The target is endoribonuclease YbeY from Alphaproteobacteria.

Target sequence: MSVAIDIIVTAPCWDQQAGLDELTQSTVRECVAQTAAPLAPGCELSVNFTDDATIRELNAQWRGMDKPTNVLSFETPGPLARRMALGDIVIAHETVAREAVEQDKSFEAHLTHLLIHGFLHLIGYDHQTPREAEEMEALERRIAAALGLNDPYEGSEPVAETSSKGKSNGDV

Starting binder sequence: RRRYLMFLLRGRRFLRHKGFSSRIAFELLEEFFRERGYDIEELSSDEVLEEYLRYLERKVEEERARRQ

The predicted pose of the binder on its target:
């Protein structure tokens, strides 16, 4: 894998989460393999595990939305093949935990899906139109399947306006 | 700890914009707080963030000078 991942935990609610580094590494590796993204050698990625309070503040500061979200992605601009870094993924524990229960998923399965979702945003995928949403969701399903996970959109409509499910709000 | 991530993200963005690896942002942020004696829970102002970004700018200039 050519991506150099910097994993930062800034909230103690993650202290009980075993295997966070290994899960993050394997998920990103699969994302790279399945997308065949033309990444620069040694391209950097940061993955930041935090809490609702922190991500709410980030959301307010960067996007003008004073509310927590499950994941934010801060994309580095420019052509993918020439980027030194993809950007930053920020994930909030409490919202992820709640959503996993609501969707009848293990915490790890939901966390993995959000990592996939955040990664795809960093490499330029979006879900603003039904066509974009269908393309992104199909790729997310393929990556999840390769990692041994159930369909993250089981029973969901492949429609662009799925933002209320909190998959990603990280475009700033 | 809440504001720590905000500083780190802003510092990474700054370093990337200057064409530098952002992986050192964590070490430089810790060094910045240690050298100035700031307690991150006591400081939340944009002034401290701006000061950190100026600190990063000096580090970038030092590194560029060293490479020449």
């Amino acid at each position: 894998m050519s991506v150099a991942i910097d994993i930062i935990v800034t909230a103690p609610c993650w202290d009980q989460q075993a295997g966070l580094d290994e899960l993050t590494q394997s998920t990103v590796r699969e994302c790279v393999a399945q997308t065949a993204a033309p990444l620069a050698p040694g391209c950097e990625l940061s993955v930041n595990f935090t809490d609702d309070a922190t991500i709410r503040e980030l959301n307010a500061q960067w996007r003008g939305m004073d509310k927590p979200t499950n994941v934010l992605s801060f994309e580095t601009p420019g052509p993918l093949a020439r980027r030194m870094a993809l950007g930053d993924i920020v994930i909030a524990h409490e919202t992820v935990a709640r959503e996993a229960v609501e969707q009848d998923k293990s915490f790890e399965a939901h966390l993995t899906h959000l990592l996939i979702h955040g990664f795809l945003h960093l490499i330029g995928y979006d879900h603003q139109t039904p066509r974009e949403a269908e393309e992104m969701e199909a790729l997310e399903r393929r990556i999840a399947a390769a990692l041994g996970l159930n369909d993250p959109y089981e029973g969901s409509e492949p429609v662009a306006e799925t933002s209320s499910k909190g998959k990603s709000n990280g475009d700033v | 700890r809440r504001r720590y991530l905000m500083f780190l993200l802003r510092g990474r963005r700054f370093l990337r914009h200057k064409g530098f690896s952002s992986r050192i942002a964590f070490e430089l942020l810790e060094e910045f707080f240690r050298e100035r004696g700031y307690d991150i829970e006591e400081l939340s102002s944009d002034e401290v963030l701006e000061e950190y970004l100026r600190y990063l700018e000096r580090k970038v200039e030092e590194e560029r000078a060293r490479r020449q």

All structures and binding effects described here are computed, not measured.

The first candidate is mutant L8F/L9I; predicted target binding is greatly diminished. In the parent sequence, both leucines sit on helix 1, L8 against target I8 and L9 against target L58, F74 and D88. The variant cannot be placed reliably on the target. A bulky ring or a branch near the backbone may fit poorly, but the edits are not separated.

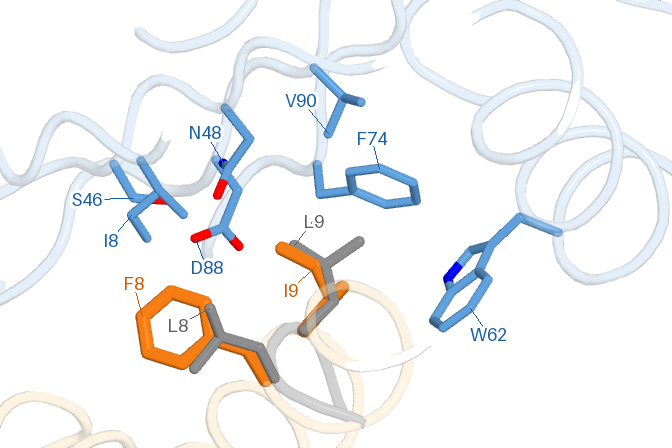
L8F and L9I near target I8, W62, F74 and D88, with old side chains gray, new ones orange and target residues blue. The close-ups each come from a single predicted structure, whose polar contacts are dashed; a bond that most other predictions lack is treated as absent in the text.

Of the parent sequence and the R16L variant, the better predicted binder is the parent. Binder R16, on helix 1, lies against target A85 and G87 and forms a salt bridge with D88. Leucine cannot pair with that carboxylate, which plausibly explains why no dependable complex emerges.

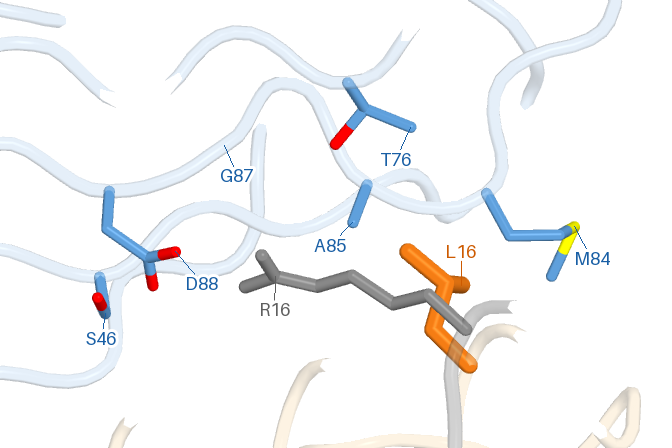
R16L beside target A85, G87 and D88.

The M6E/L9I/R10H/R23M variant may well bind as tightly as the parent sequence, by prediction. Binder E6 gives up methionine's packing on target L58, Q61 and W62 and sits near the like-charged E57, while binder L8 loses target I8. In exchange, H10 adds a hydrogen bond to target Q61, and M23 reaches target A4 and D6. I9 trades target L58 for W62, so isoleucine can be accommodated here. Gains and losses may cancel, and the parent stays.

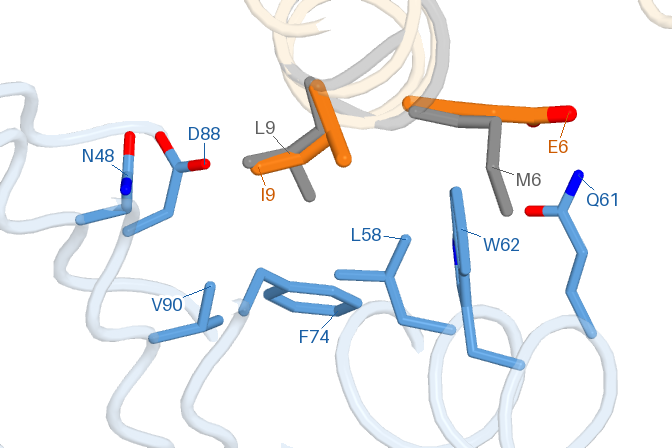
L9I and M6E among target L58, Q61, W62 and F74.

Carrying L9F and R13K, the binder forms a modelled interaction far weaker than that of the parent sequence. Binder L9 normally meets target L58, F74 and D88, and R13, a helical turn along, rests on target W62. The candidate has no trustworthy bound structure. Phenylalanine may be too large, or lysine may cover the tryptophan less well than arginine's flat guanidinium.

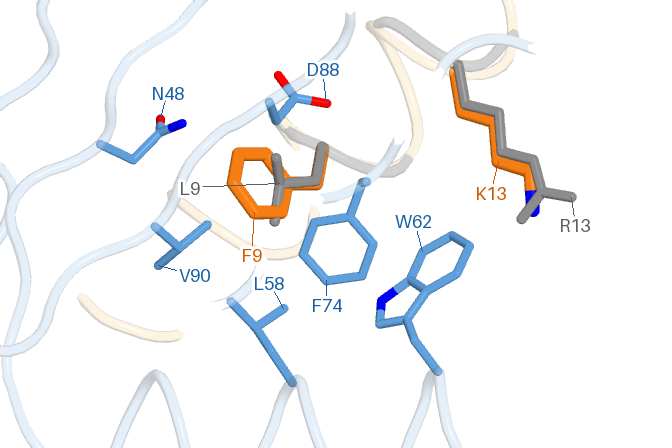
L9F and R13K with target L58, W62, F74 and D88.

If you make L9N and R10L in this binder, predicted binding goes down sharply. Asparagine puts a polar amide where leucine meets the hydrophobic target L58 and F74, and R10L replaces an arginine lying on target W62. Lost hydrophobic packing at position 9 is a reasonable suspect, though the new contacts are too uncertain to check.

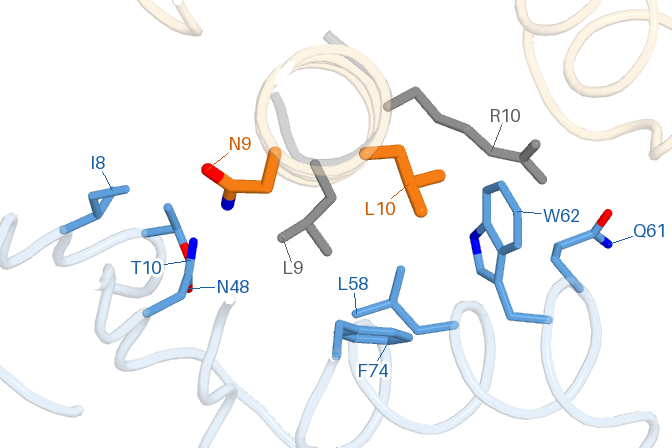
L9N and R10L near target L58, Q61, W62 and F74.

Mutant L9R/F26E has greatly diminished target binding in the calculation. Both edits put charge where the parent sequence makes nonpolar contact: L9 with target L58 and F74, and F26, on helix 2, with target I8. No clear binding mode results. Burying an arginine probably costs more than nearby target D88 can repay, although F26E may contribute.

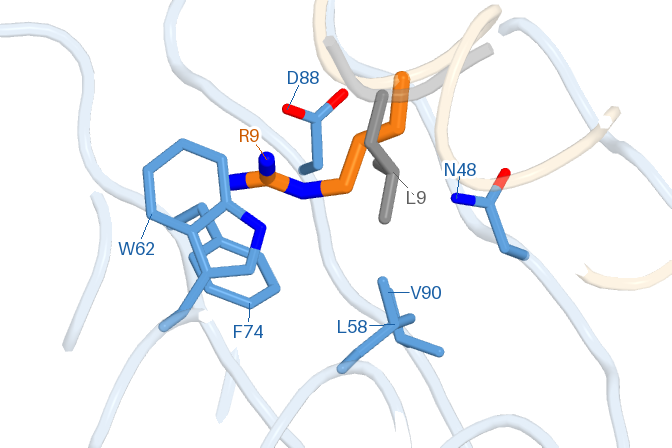
L9R among target L58, F74, D88 and V90.

Between the parent sequence and the R13V variant, the parent is expected to bind better. Binder R13 leans on target W62, whereas the valine candidate finds no settled placement. Valine may be too short to reach the ring, and its branched shape also suits a helix less well.

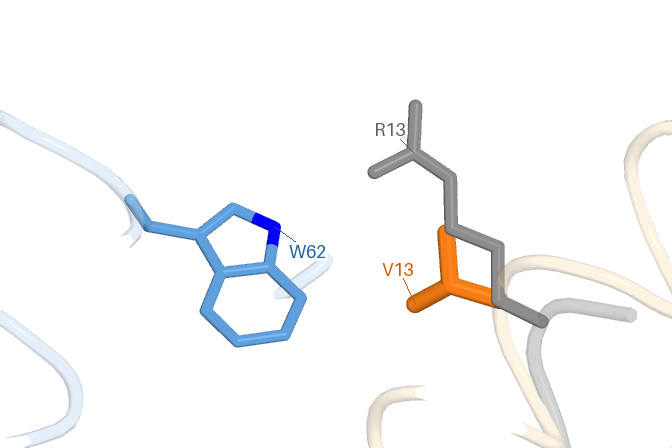
R13V beside target W62.

The R1L/R12K/R16W/R23L variant may well bind far less tightly than the parent sequence, as modelled. Binder R1 only grazes target T10, and R23 rests on target E44. R12, on helix 1, forms salt bridges with target D6 and D88 and hydrogen bonds with S46 and N48, while binder R16 also pairs with D88. Lysine keeps the charge with fewer hydrogen-bond donors, and tryptophan drops it. Disruption of this network is a likely cause, but there is no reliable complex to inspect.

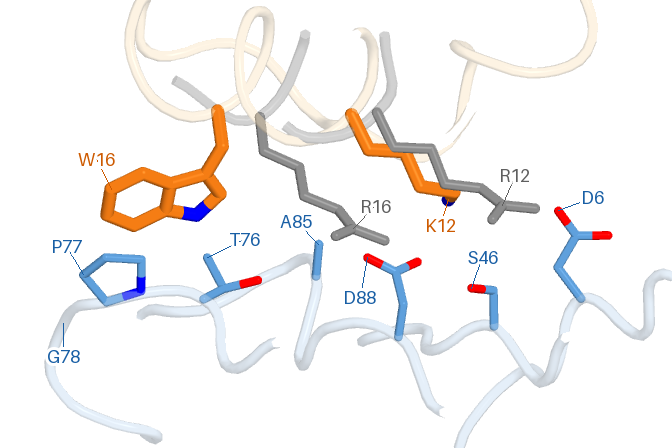
R12K and R16W with target D6, S46, A85 and D88.

With L5T, M6F, R10N and R16L, the binder's predicted interaction is much weaker than that of the parent sequence. Binder L5 normally covers target N48, T50, T54 and L58, and M6 and R10 both meet target W62. Threonine and asparagine offer less surface for packing, and R16L is already unfavorable alone. The candidate's position on the target is uncertain, as is each edit's share of the loss.

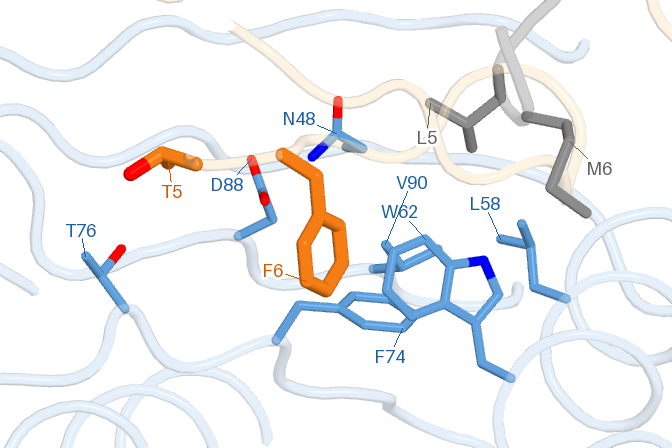
L5T and M6F, laid onto the parent's pose, near target N48, L58, W62 and F74.

Make R10F and F26W, and computed binding stays about level. Binder F10 lies on target W62 as arginine does, and W26 takes over the contact with target I8. Position 10 therefore seems able to pack without a positive charge. Neither edit is kept, so the parent sequence is still the starting one.

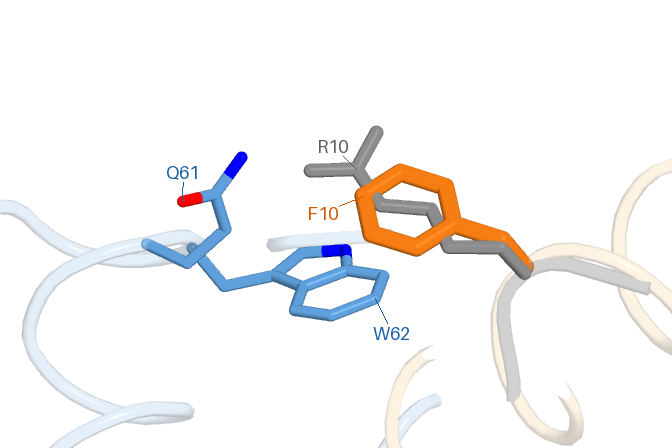
R10F next to target Q61 and W62.

In mutant R1P/H17E, predicted target binding is greatly enhanced. At the binder's N terminus, P1 loses arginine's faint touch on target T10, and position 17, on helix 1, has no persistent target contact before or after. Elsewhere, the salt bridge to target D6 passes from binder R12 to R23. These contacts do not explain so large a gain. An effect on the arginine-rich binder's own conformation is possible, but neither edit can be credited alone. This candidate becomes the parent sequence.

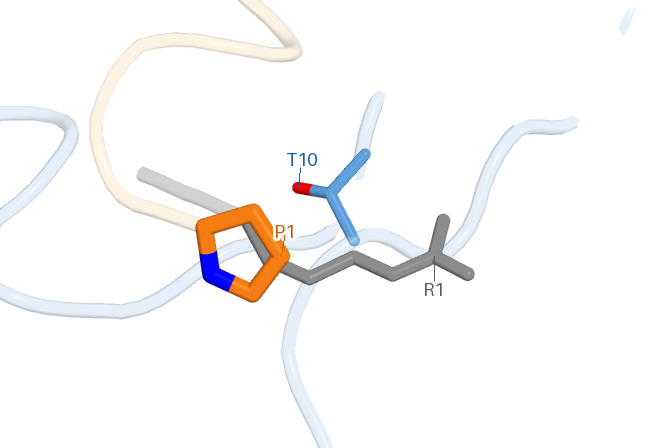
R1P with target T10.

Of the new parent sequence and its R2G/L9K/R12I/R23P variant, the parent is by far the better predicted binder. Binder R2 hardly engages the target, but L9K brings charge to target L58, W62 and F74. R12I removes the group that bonds to target S46, N48 and D88, and R23P removes the partner of target D6. No credible bound arrangement remains, and any of these losses could be responsible.

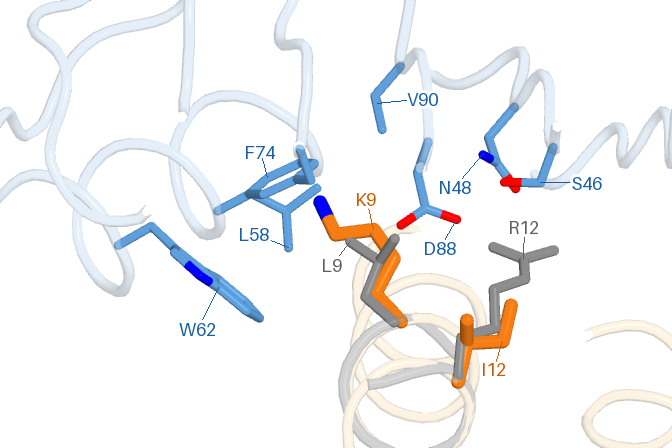
L9K and R12I, laid onto the parent's pose, among target S46, N48, L58, F74 and D88.

Taken alone, F26V may well make the binder hold the target more tightly than the parent sequence does, according to the prediction. Binder F26 presses against target I8, while the smaller valine only brushes it. Reduced contact does not itself explain the gain; perhaps the smaller side chain lets the rest of the binder seat better. F26V is carried forward.

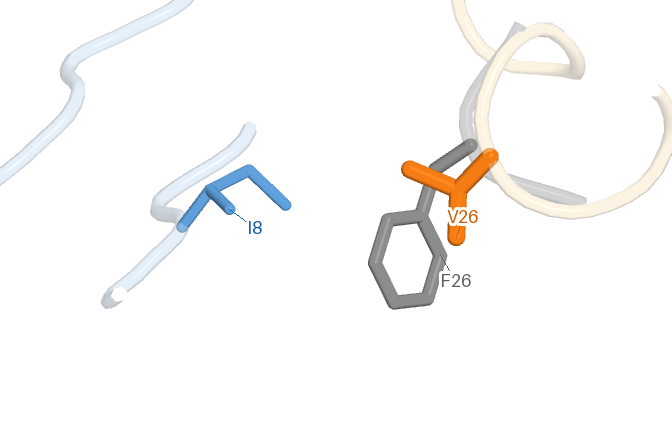
F26V beside target I8.

Carrying R13M and V26Q, the binder forms a computed interaction that roughly matches that of the parent sequence. M13 keeps target W62 and adds F74, as suits a flexible nonpolar chain beside aromatic rings, and Q26 just skims target I8, like valine. Binder R16 gains a hydrogen bond to target S46, but R23 loses target A4 and D6, salt bridge included. These shifts may offset one another, and the parent is unchanged.

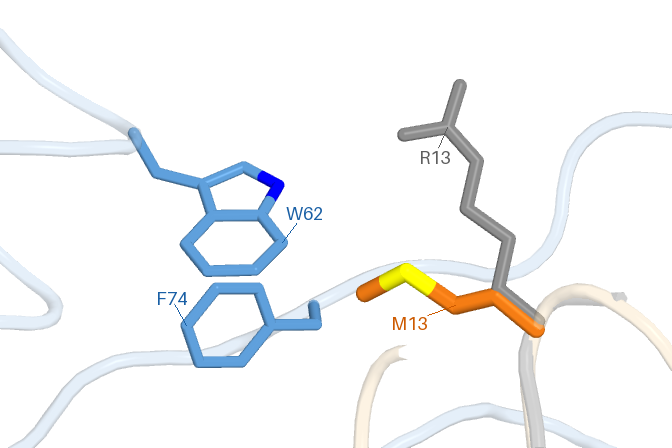
R13M with target W62 and F74.

If you make R2N, R13M, I24P and V26Q together, predicted binding goes up. M13 again spans target W62 and F74, and this time binder R23 keeps its salt bridge to target D6. N2, in the opening loop, only grazes target T54, Q26 stays marginal, and position 24 on helix 2 makes no lasting contact as either residue. R2N and I24P are all that distinguish this candidate from the previous one, so one or both seem to help in this setting, perhaps indirectly. All four edits join the parent sequence.

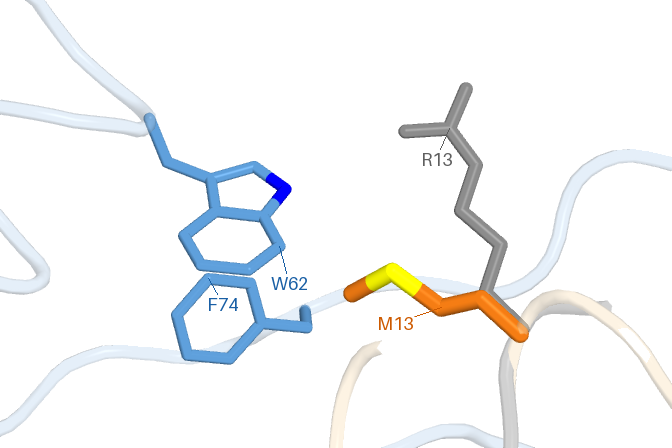
R13M alongside target W62 and F74.

For mutant L5I/L9I, modelled target binding is diminished. Binder I5 keeps target T10, N48 and T54 but loses T50, L58 and V90. I9 also loses target V90, and binder M13 slips off target F74. Isoleucine is as hydrophobic as leucine but branches closer to the backbone, so shape is the likely problem at one or both sites. Neither edit is kept.

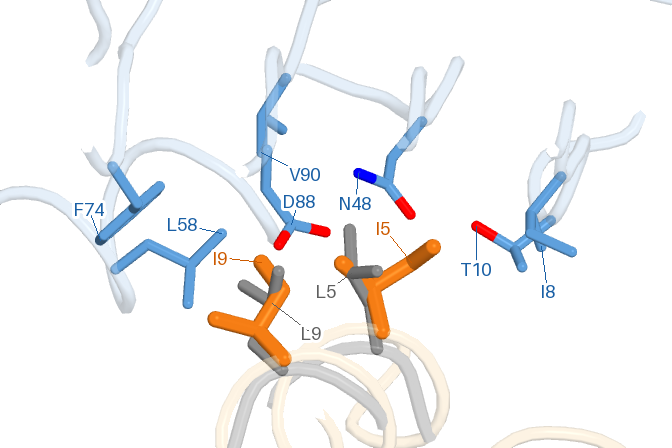
L5I and L9I among target T10, N48, L58, F74 and V90.

The best design overall carries R1P, R2N, R13M, H17E, I24P and F26Q relative to the start. It is predicted to bind far better than the starting binder, and its interface is modelled with confidence.

Final binder sequence: PNRYLMFLLRGRMFLREKGFSSRPAQELLEEFFRERGYDIEELSSDEVLEEYLRYLERKVEEERARRQ

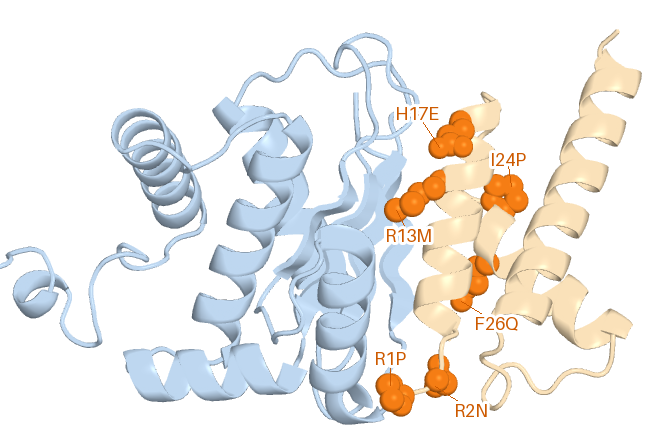
The whole final complex, with the target pale blue, the binder pale orange and side chains that differ from the start as orange spheres.

Against this target, the predictions favor a helix that combines nonpolar packing with well-placed arginines. Binder positions 5 and 9 do best as leucines, together covering target L58, F74 and V90, with L8 on target I8. Positions 6, 10 and 13 gather around target W62 and appear to want side chains long enough to reach it. Methionine serves at 6, arginine or a ring at 10, and arginine or methionine at 13.

On the polar side, the predictions favor binder R12 and R16 paired with target D88, with R12 also bonding to target S46 and N48. In the binder's loops, R3 pairs with target E57, S21 and S22 hydrogen-bond to target E44, and R23 pairs with target D6. Position 26 needs no large aromatic, and residues with little direct contact can still matter.

The clearest things to avoid are leucine at 16 and valine at 13, each unfavorable alone. Charged, polar or aromatic residues at 9 and replacements at 5 or 12 also accompany weaker predicted binding, though always in combination with other edits.